Engineer: How does a binder fit a site where greasy side chains lie among hydroxyls, backbone groups and charges of both signs? The target is an AB hydrolase-1 domain-containing protein from Candidatus Woesebacteria.

Target sequence: MKTIILPGYSLHNKDWAQDLKRELNLGHEIIVHNWEHWQGKASLSPRRETARILQELGEGEVNIIAKSVGTFICVILAPNLKGRVRKVILCGIPSVSNDRKEKFIDGLREIPSENVICFQNAGDPFASYDEVKIFLAGVSPKIKVIKKERSDHSYPYPEEFTRFLNE

Starting minibinder, 86 residues: EEEEEEEEEELMEKMLEAVKKKVEKLLDAGVVPNSPEAIKEFYALVQNSVFNSLGLDEDDPKSRDLFWFAFINVMEDFMEKYGGKA

Folding the sequences together gives this model.
């Protein structure tokens, strides 16, 4: 079993992901996915990143922790794992348009809703907790959405992530 | 498959550059998306401008997905530079 962290787009998210990896207490391998564009050469390609992630994961059951643009990669990736996805943590879903709803429906369809949780800051500048709660109600109404009392796009919740993944 | 991947990369690069330019122009003009409601309006404004400047079909799902990635990327970079992260 492995847990993969799909961070946000900017290089600052590498520090967040590494800090999270150090603070997670899971007892199995934790992979921080490093986007190719962090090396200054290529732009983000969802298709190429999905292929890279599949190679990193190898075989076996997988948990996913995804933040911001990582949440969209997560929902593209999950169908390609064909039932290998155990639990999903979504953070800071940037639901700035309804166009992504069908992708989330398709990507999360095979995962039991009790195995998906979302953490959304109340005042996240891309989408508030209230907006994401409505968004996810249209995707899978039983997905738990946890409100956090922050107004930024930061998701430093390793204790809660560990608790959910160990349930 | 390789040809589609190269086309996607080229469009993504064009999207990033166009989005960055438009966002920077708007911020310089004092248009600041400082609430979730304002960010949705800002998204629509930037999307319309970028699609027009690149001659893209507004109904093309691929172009809309790539624009979403580009917009979030640019806005994360600006938020990081101007007070979003420790």
């Amino acid at each position: 079993m492995k847990t993969i962290i799909l961070p946000g787009y900017s290089l600052h998210n590498k520090d967040w992901a590494q800090d999270l990896k150090r603070e997670l207490n899971l007892g199995h391998e934790i992979i921080v996915h490093n986007w190719e564009h962090w090396q200054g050469k290529a732009s983000l390609s969802p298709r190429r990143e999905t292929a890279r992630i599949l190679q990193e994961l190898g075989e076996g059951e997988v948990n996913i922790i995804a933040k911001s643009v990582g949440t969209f990669i997560c929902v593209i990736l999950a169908p390609n794992l064909k039932g290998r996805v155990r639990k999903v943590i979504l953070c800071g879903i940037p639901s700035v348009s309804n166009d992504r709803k069908e992708k989330f429906i398709d990507g999360l369809r095979e995962i039991p809703s009790e195995n998906v949780i979302c953490f959304q800051n109340a005042g996240d500048p891309f989408a508030s907790y209230d907006e994401v709660k409505i968004f996810l109600a249209g995707v899978s109404p039983k997905i738990k959405v946890i409100k956090k009392e922050r107004s930024d796009h930061s998701y430093p919740y390793p204790e809660e992530f560990t608790r959910f993944l160990n349930e | 498959e390789e040809e589609e991947e190269e086309e996607e990369e080229e469009l993504m690069e064009k999207m990033l550059e166009a989005v960055k330019k438009k966002v920077e122009k708007l911020l310089d003009a004092g248009v600041v998306p400082n609430s979730p409601e304002a960010i949705k309006e800002f998204y629509a404004l930037v999307q319309n401008s970028v699609f027009n400047s690149l001659g893209l079909d507004e109904d093309d799902p691929k172009s809309r997905d790539l624009f979403w990635f580009a917009f979030i990327n640019v806005m994360e970079d600006f938020m990081e530079k101007y007070g979003g992260k420790a």

Analyst: Burying nonpolar surface generally pays, but buried polar groups need partners. However plausible, the structures and binding effects here are all predicted, not measured.

Engineer: The binder's Asp65, in helix 3, touches the target's Phe72 and forms salt bridges with its Arg100 and Lys103. How does Asp65 to Asn affect binding?

Analyst: Predicted binding is about unaltered, so the starting design remains the running best. Asn65 hydrogen-bonds to Arg100, suggesting a neutral polar group can suffice.

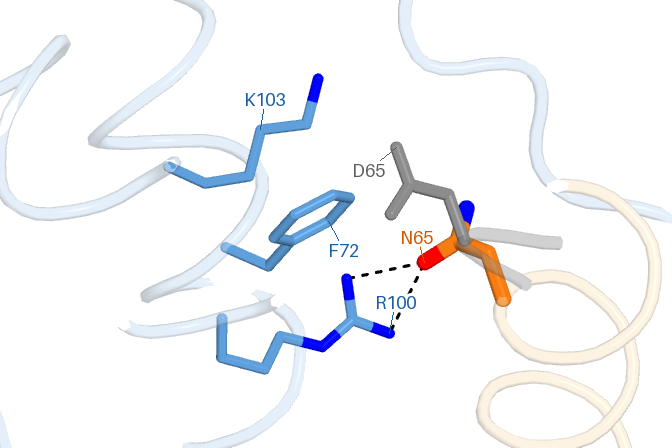
Asp65 to Asn, old side chain gray and new orange, with target Phe72, Arg100 and Lys103 in blue. These views use one predicted model apiece and draw its polar contacts as dashes; the discussion ignores those that don't recur across predictions.

Engineer: In helix 1, Met12 rests against target Ser43. Does Met12 to Gln leave binding intact?

Analyst: Yes, essentially untouched in the prediction, and Met stays. Gln keeps that contact and hydrogen-bonds to the target's Leu44 backbone, perhaps just repaying the cost of shedding water.

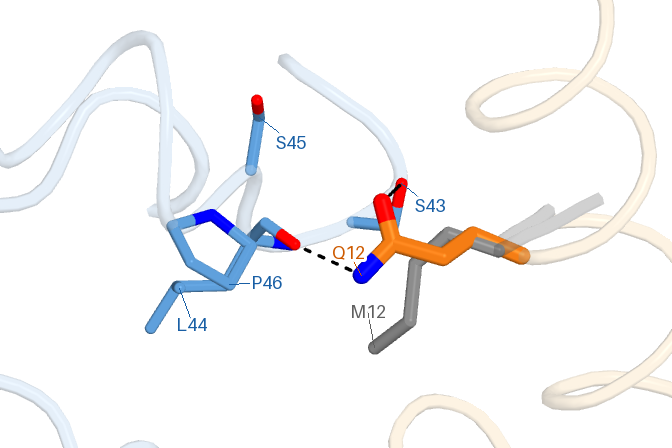
Met12 to Gln, with target Ser43 and Leu44.

Engineer: Also in helix 1, Glu8 grazes target Ser45, Pro46 and Arg47, and Glu13 grazes Ser43. Is binding preserved with Glu8 to Asp and Glu13 to Arg?

Analyst: No, it's predicted to be reduced, and both are dropped. The mutant cannot be placed reliably, so contacts offer no explanation.

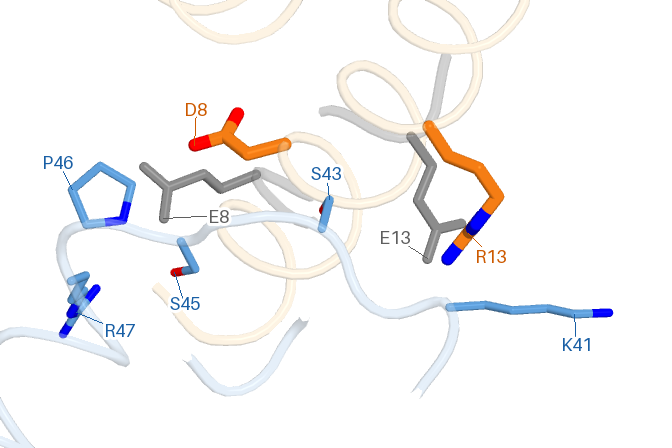
Glu8 to Asp and Glu13 to Arg, with target Ser43, Ser45 and Arg47.

Engineer: Tyr43 in helix 2 lies against target Val96 and Ser97, and Asn73 in helix 3 against target Tyr9. Do Tyr43 to Phe and Asn73 to Asp undermine the running best?

Analyst: Yes, modelled binding weakens, and neither is kept. With no dependable pose, either the lost hydroxyl or the added charge could be responsible.

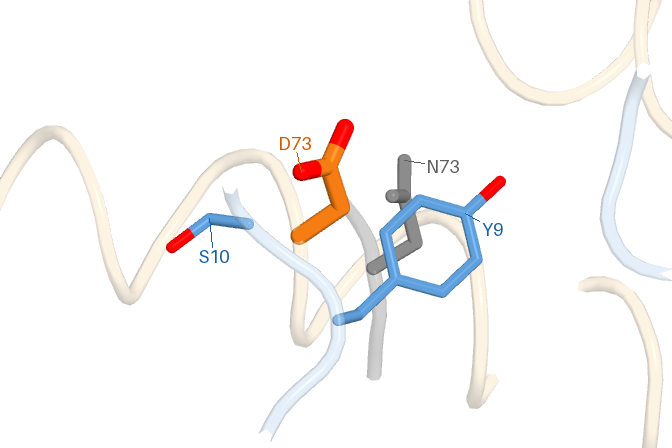
Asn73 to Asp, with target Tyr9 and Ser10.

Engineer: Loop residue Glu2 has no lasting contact, while Glu80 in helix 3 hydrogen-bonds to target Ser10 and touches His12. Characterise the effect of Glu2 to Asp with Glu80 to Tyr.

Analyst: Favourable: predicted binding improves, and both carry forward. Asp2 remains unengaged, and Tyr80 loses the Ser10 bond but lies against His12. Ring packing may help, though neither replacement is isolated.

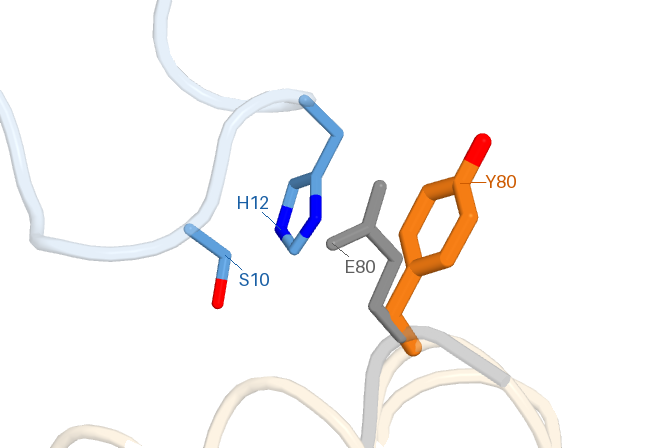
Glu80 to Tyr, with target Ser10 and His12.

Engineer: Back at Asn73, beside target Tyr9, does Asn73 to Lys leave binding intact?

Analyst: Yes, and it improves predicted binding, so it's kept. Lys73 still meets Tyr9, and its backbone hydrogen-bonds to target Ser10. The binder's Ala86 backbone also reaches target Lys67, so the longer side chain may seat this end better.

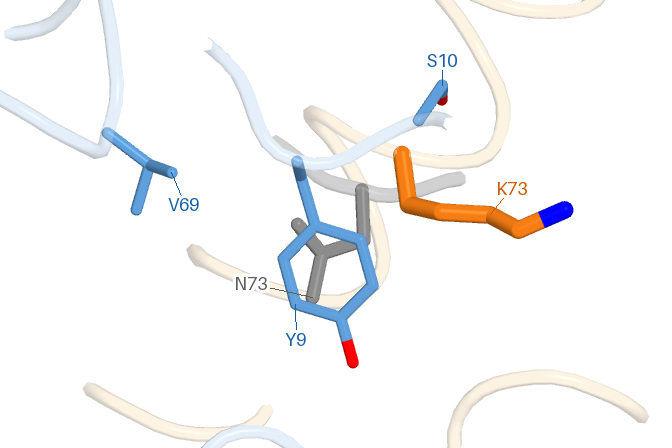
Asn73 to Lys, with target Tyr9, Ser10 and Val69.

Engineer: Glu5 in helix 1 pairs with target Arg47 and Arg48. In helix 3, Ile72 touches target Pro94 and Phe126, and Tyr80 touches His12. Is binding preserved with Glu5 to Asp, Ile72 to Val and Tyr80 to Glu?

Analyst: No, computed binding is reduced, and the running best stands. Asp5 pairs only with Arg47, Val72 adds target Val69, and Glu80 still touches His12. Two hydrogen bonds to target Ser10 disappear elsewhere. Shorter reach or the missing ring might explain it.

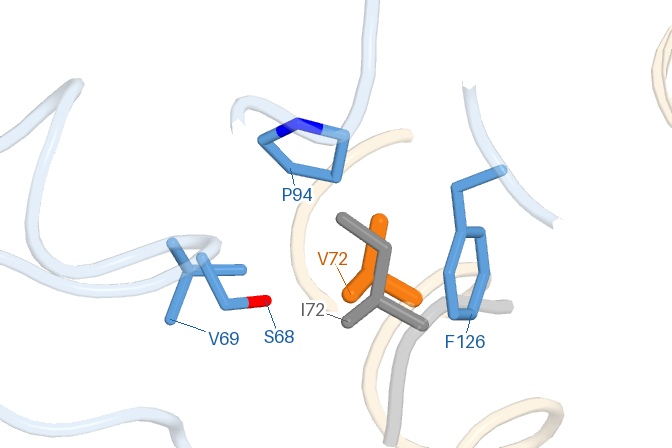
Ile72 to Val, with target Val69, Pro94 and Phe126.

Engineer: Ile39 in helix 2 only brushes target Pro125. Does Ile39 to Val undermine the running best?

Analyst: No, it's predicted to build on it, and Val stays. It settles against Pro125, while binder Glu9 gains a hydrogen bond to target Ser43. The smaller side chain possibly allows a closer fit.

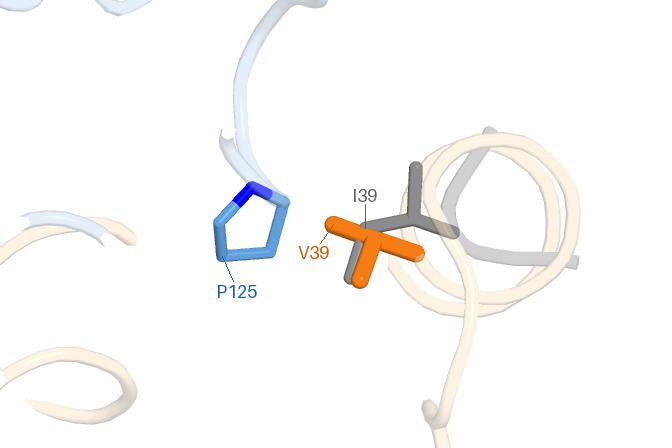
Ile39 to Val, with target Pro125.

Engineer: Phe69 in helix 3 nestles among target Tyr9, Leu44, Pro46, Val69 and Phe72. Characterise the effect of Phe69 to Trp.

Analyst: Very unfavourable: predicted binding suffers greatly, so Phe remains. Trp gains target Ile73 but loses Pro46 and Phe72, and binder Arg64 loses its salt bridge to target Asp99. The larger ring probably fits this pocket poorly.

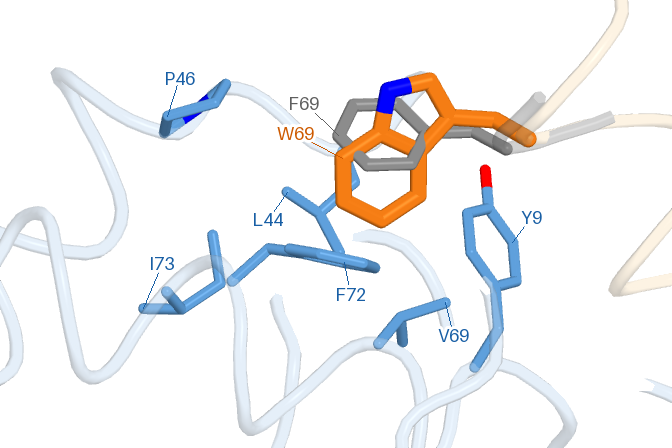
Phe69 to Trp, with target Leu44, Pro46, Phe72 and Ile73.

Engineer: Glu8 and loop residue Asn34 have no stable contacts here, and Pro36 in helix 2 skims target Gly123 through Pro125. Do Glu8 to Phe, Asn34 to Met and Pro36 to Asn leave binding intact?

Analyst: Yes, modelled binding improves, and all three carry forward. Phe8 lies on target Pro46, and Met34 grazes Pro125. Asn36 hydrogen-bonds to target Glu131 and the Asp124 and Pro125 backbones. Packing and polar bonds may both contribute, but their shares are unknown.

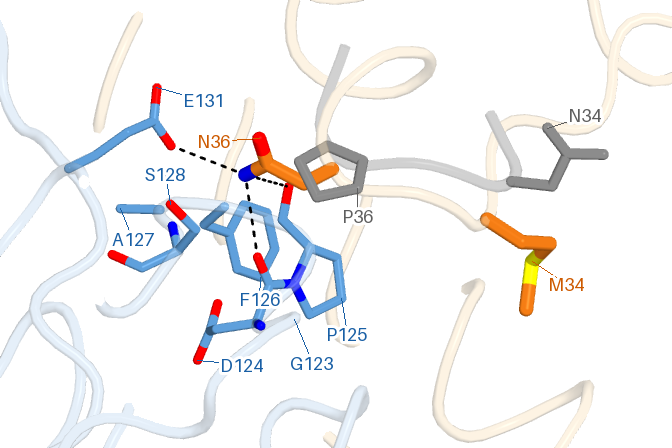
Pro36 to Asn and Asn34 to Met, with target Asp124, Pro125 and Glu131.

Engineer: Met12 now touches target Tyr9 and Ser43, and loop residue Ser35 brushes Pro125. Trp68 in helix 3 covers target Val69, Phe72, Pro94, Ser95 and Arg100, hydrogen-bonding to Pro94's backbone. Is binding preserved with Met12 to Gln, Ser35 to Asp and Trp68 to Leu?

Analyst: Yes, essentially preserved in the prediction, though none is adopted. Leu68 retains only Phe72 and Ser95, and Asp35 hardly engages. New hydrogen bonds, from Gln12 and binder Glu76 to the target's Leu44 and Tyr9 backbones respectively, may compensate.

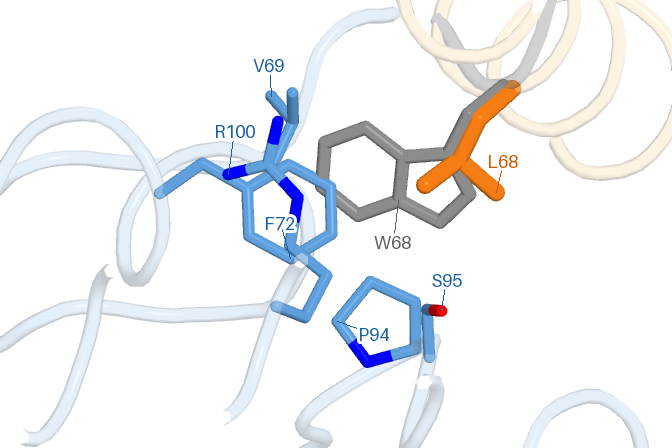
Trp68 to Leu, with target Phe72, Pro94 and Ser95.

Engineer: Phe42 in helix 2 has no regular target partner. Starting from those same Met12 and Trp68 contacts, do Met12 to Gln, Phe42 to Met and Trp68 to Leu undermine the running best?

Analyst: No, the mutant is predicted to keep pace, without displacing it. Met42 stays unengaged, Leu68 touches target Phe72, Ser95 and Arg100, and the same backbone bonds appear. Leu seems adequate, at least alongside Gln12.

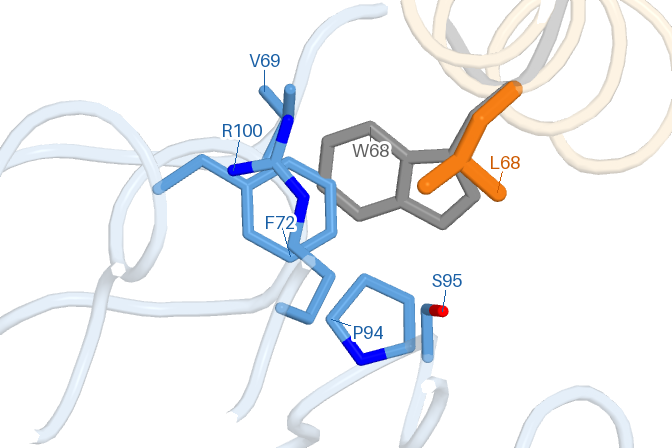
Trp68 to Leu, with target Phe72, Ser95 and Arg100.

Engineer: In helix 3, Arg64 pairs with target Asp99, Phe69 fills its nonpolar pocket, and Glu76 hydrogen-bonds to target Ser10, Asn13 and Ser68. Characterise the effect of Arg64 to Glu, Phe69 to Ile and Glu76 to Arg.

Analyst: Very unfavourable: computed binding falls sharply, and all are discarded. No trustworthy pose emerges. Two charge reversals and a lost ring could each do harm.

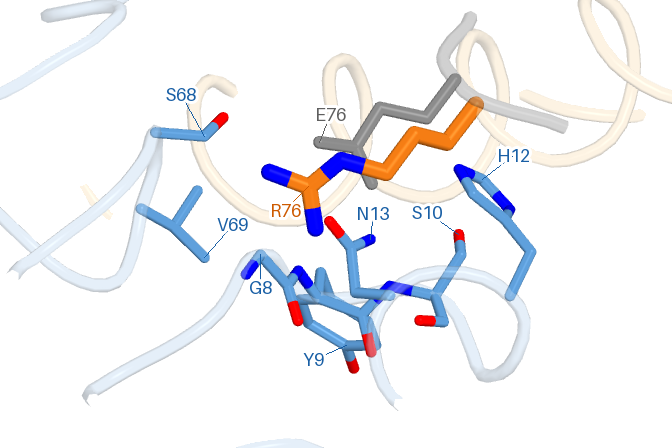
Glu76 to Arg, laid onto the earlier design's pose, with target Ser10, Asn13 and Ser68.

Engineer: Asp65 now pairs with target Arg100 alone. Does Asp65 to Tyr leave binding intact?

Analyst: No, it severely impairs predicted binding, so Asp stays. Tyr touches target Pro46 and Phe72 but abandons Arg100. Since Asn is tolerated earlier, bulk or the lost polar bond is a likelier cause than lost charge.

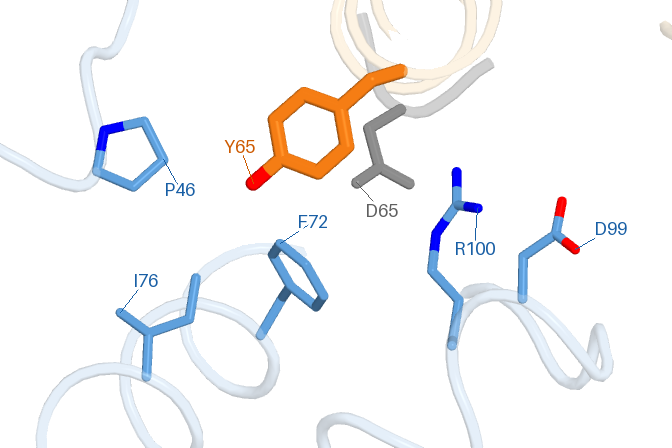
Asp65 to Tyr, with target Pro46, Phe72 and Arg100.

Engineer: Glu5 bonds with target Ser45 and Arg48, and Arg64 with Asp99. Loop residue Lys85 touches target Asp152 near Arg150 and shares a backbone hydrogen bond with His153. Is binding preserved with Glu5 to Trp, Arg64 to Asn and Lys85 to Ser?

Analyst: No, it's predicted to be greatly reduced, and none is kept. Trp5 rests on Ser45, Asn64 disengages, and Ser85 grazes target Ser154. Losing two salt bridges is a plausible cause, though no replacement can be singled out.

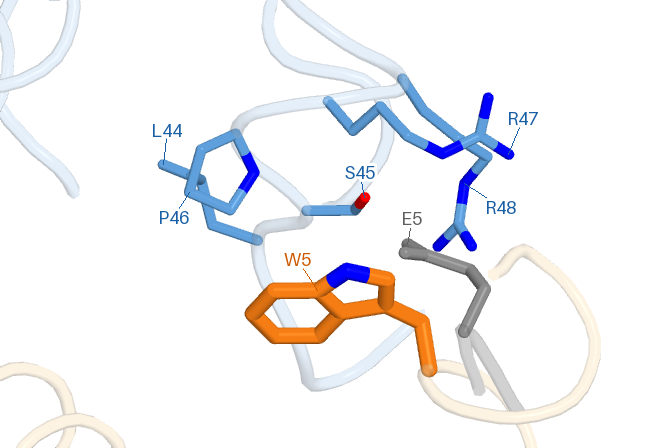
Glu5 to Trp, with target Ser45, Arg47 and Arg48.

Engineer: Which design is best overall?

Analyst: The one carrying Asp2, Phe8, Met34, Asn36, Val39, Lys73 and Tyr80, predicted to bind far better than the start: EDEEEEEFEELMEKMLEAVKKKVEKLLDAGVVPMSNEAVKEFYALVQNSVFNSLGLDEDDPKSRDLFWFAFIKVMEDFMYKYGGKA

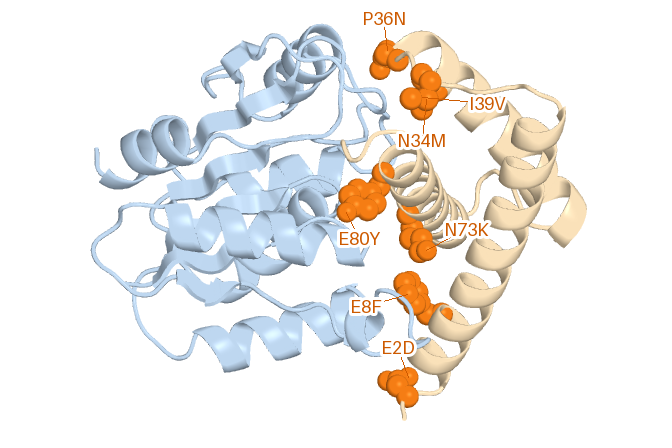
The final complex, target pale blue and binder pale orange, with side chains that differ from the start as orange spheres.

Engineer: What does this target want from a binder?

Analyst: The predictions favor a nonpolar face on helix 3: Phe69 against target Leu44, Pro46, Val69 and Phe72, with binder Ile72, Met75 and Met79 covering target Phe126. Binder position 68 takes Trp, or Leu alongside Gln12.

Around that face, they favor binder Glu5, Arg64 and Asp65 opposite target Arg48, Asp99 and Arg100, and Glu76 among the target's Ser10, Asn13 and Ser68. In the binder, compact Val39 and long Lys73 each help alone, while aromatic Phe8 and Tyr80 and hydrogen-bonding Asn36 belong to favorable combinations.

They disfavor Trp at binder position 69 and Tyr at 65 and, on the evidence of combined replacements only, removing or reversing the charges at 5, 64 and 76.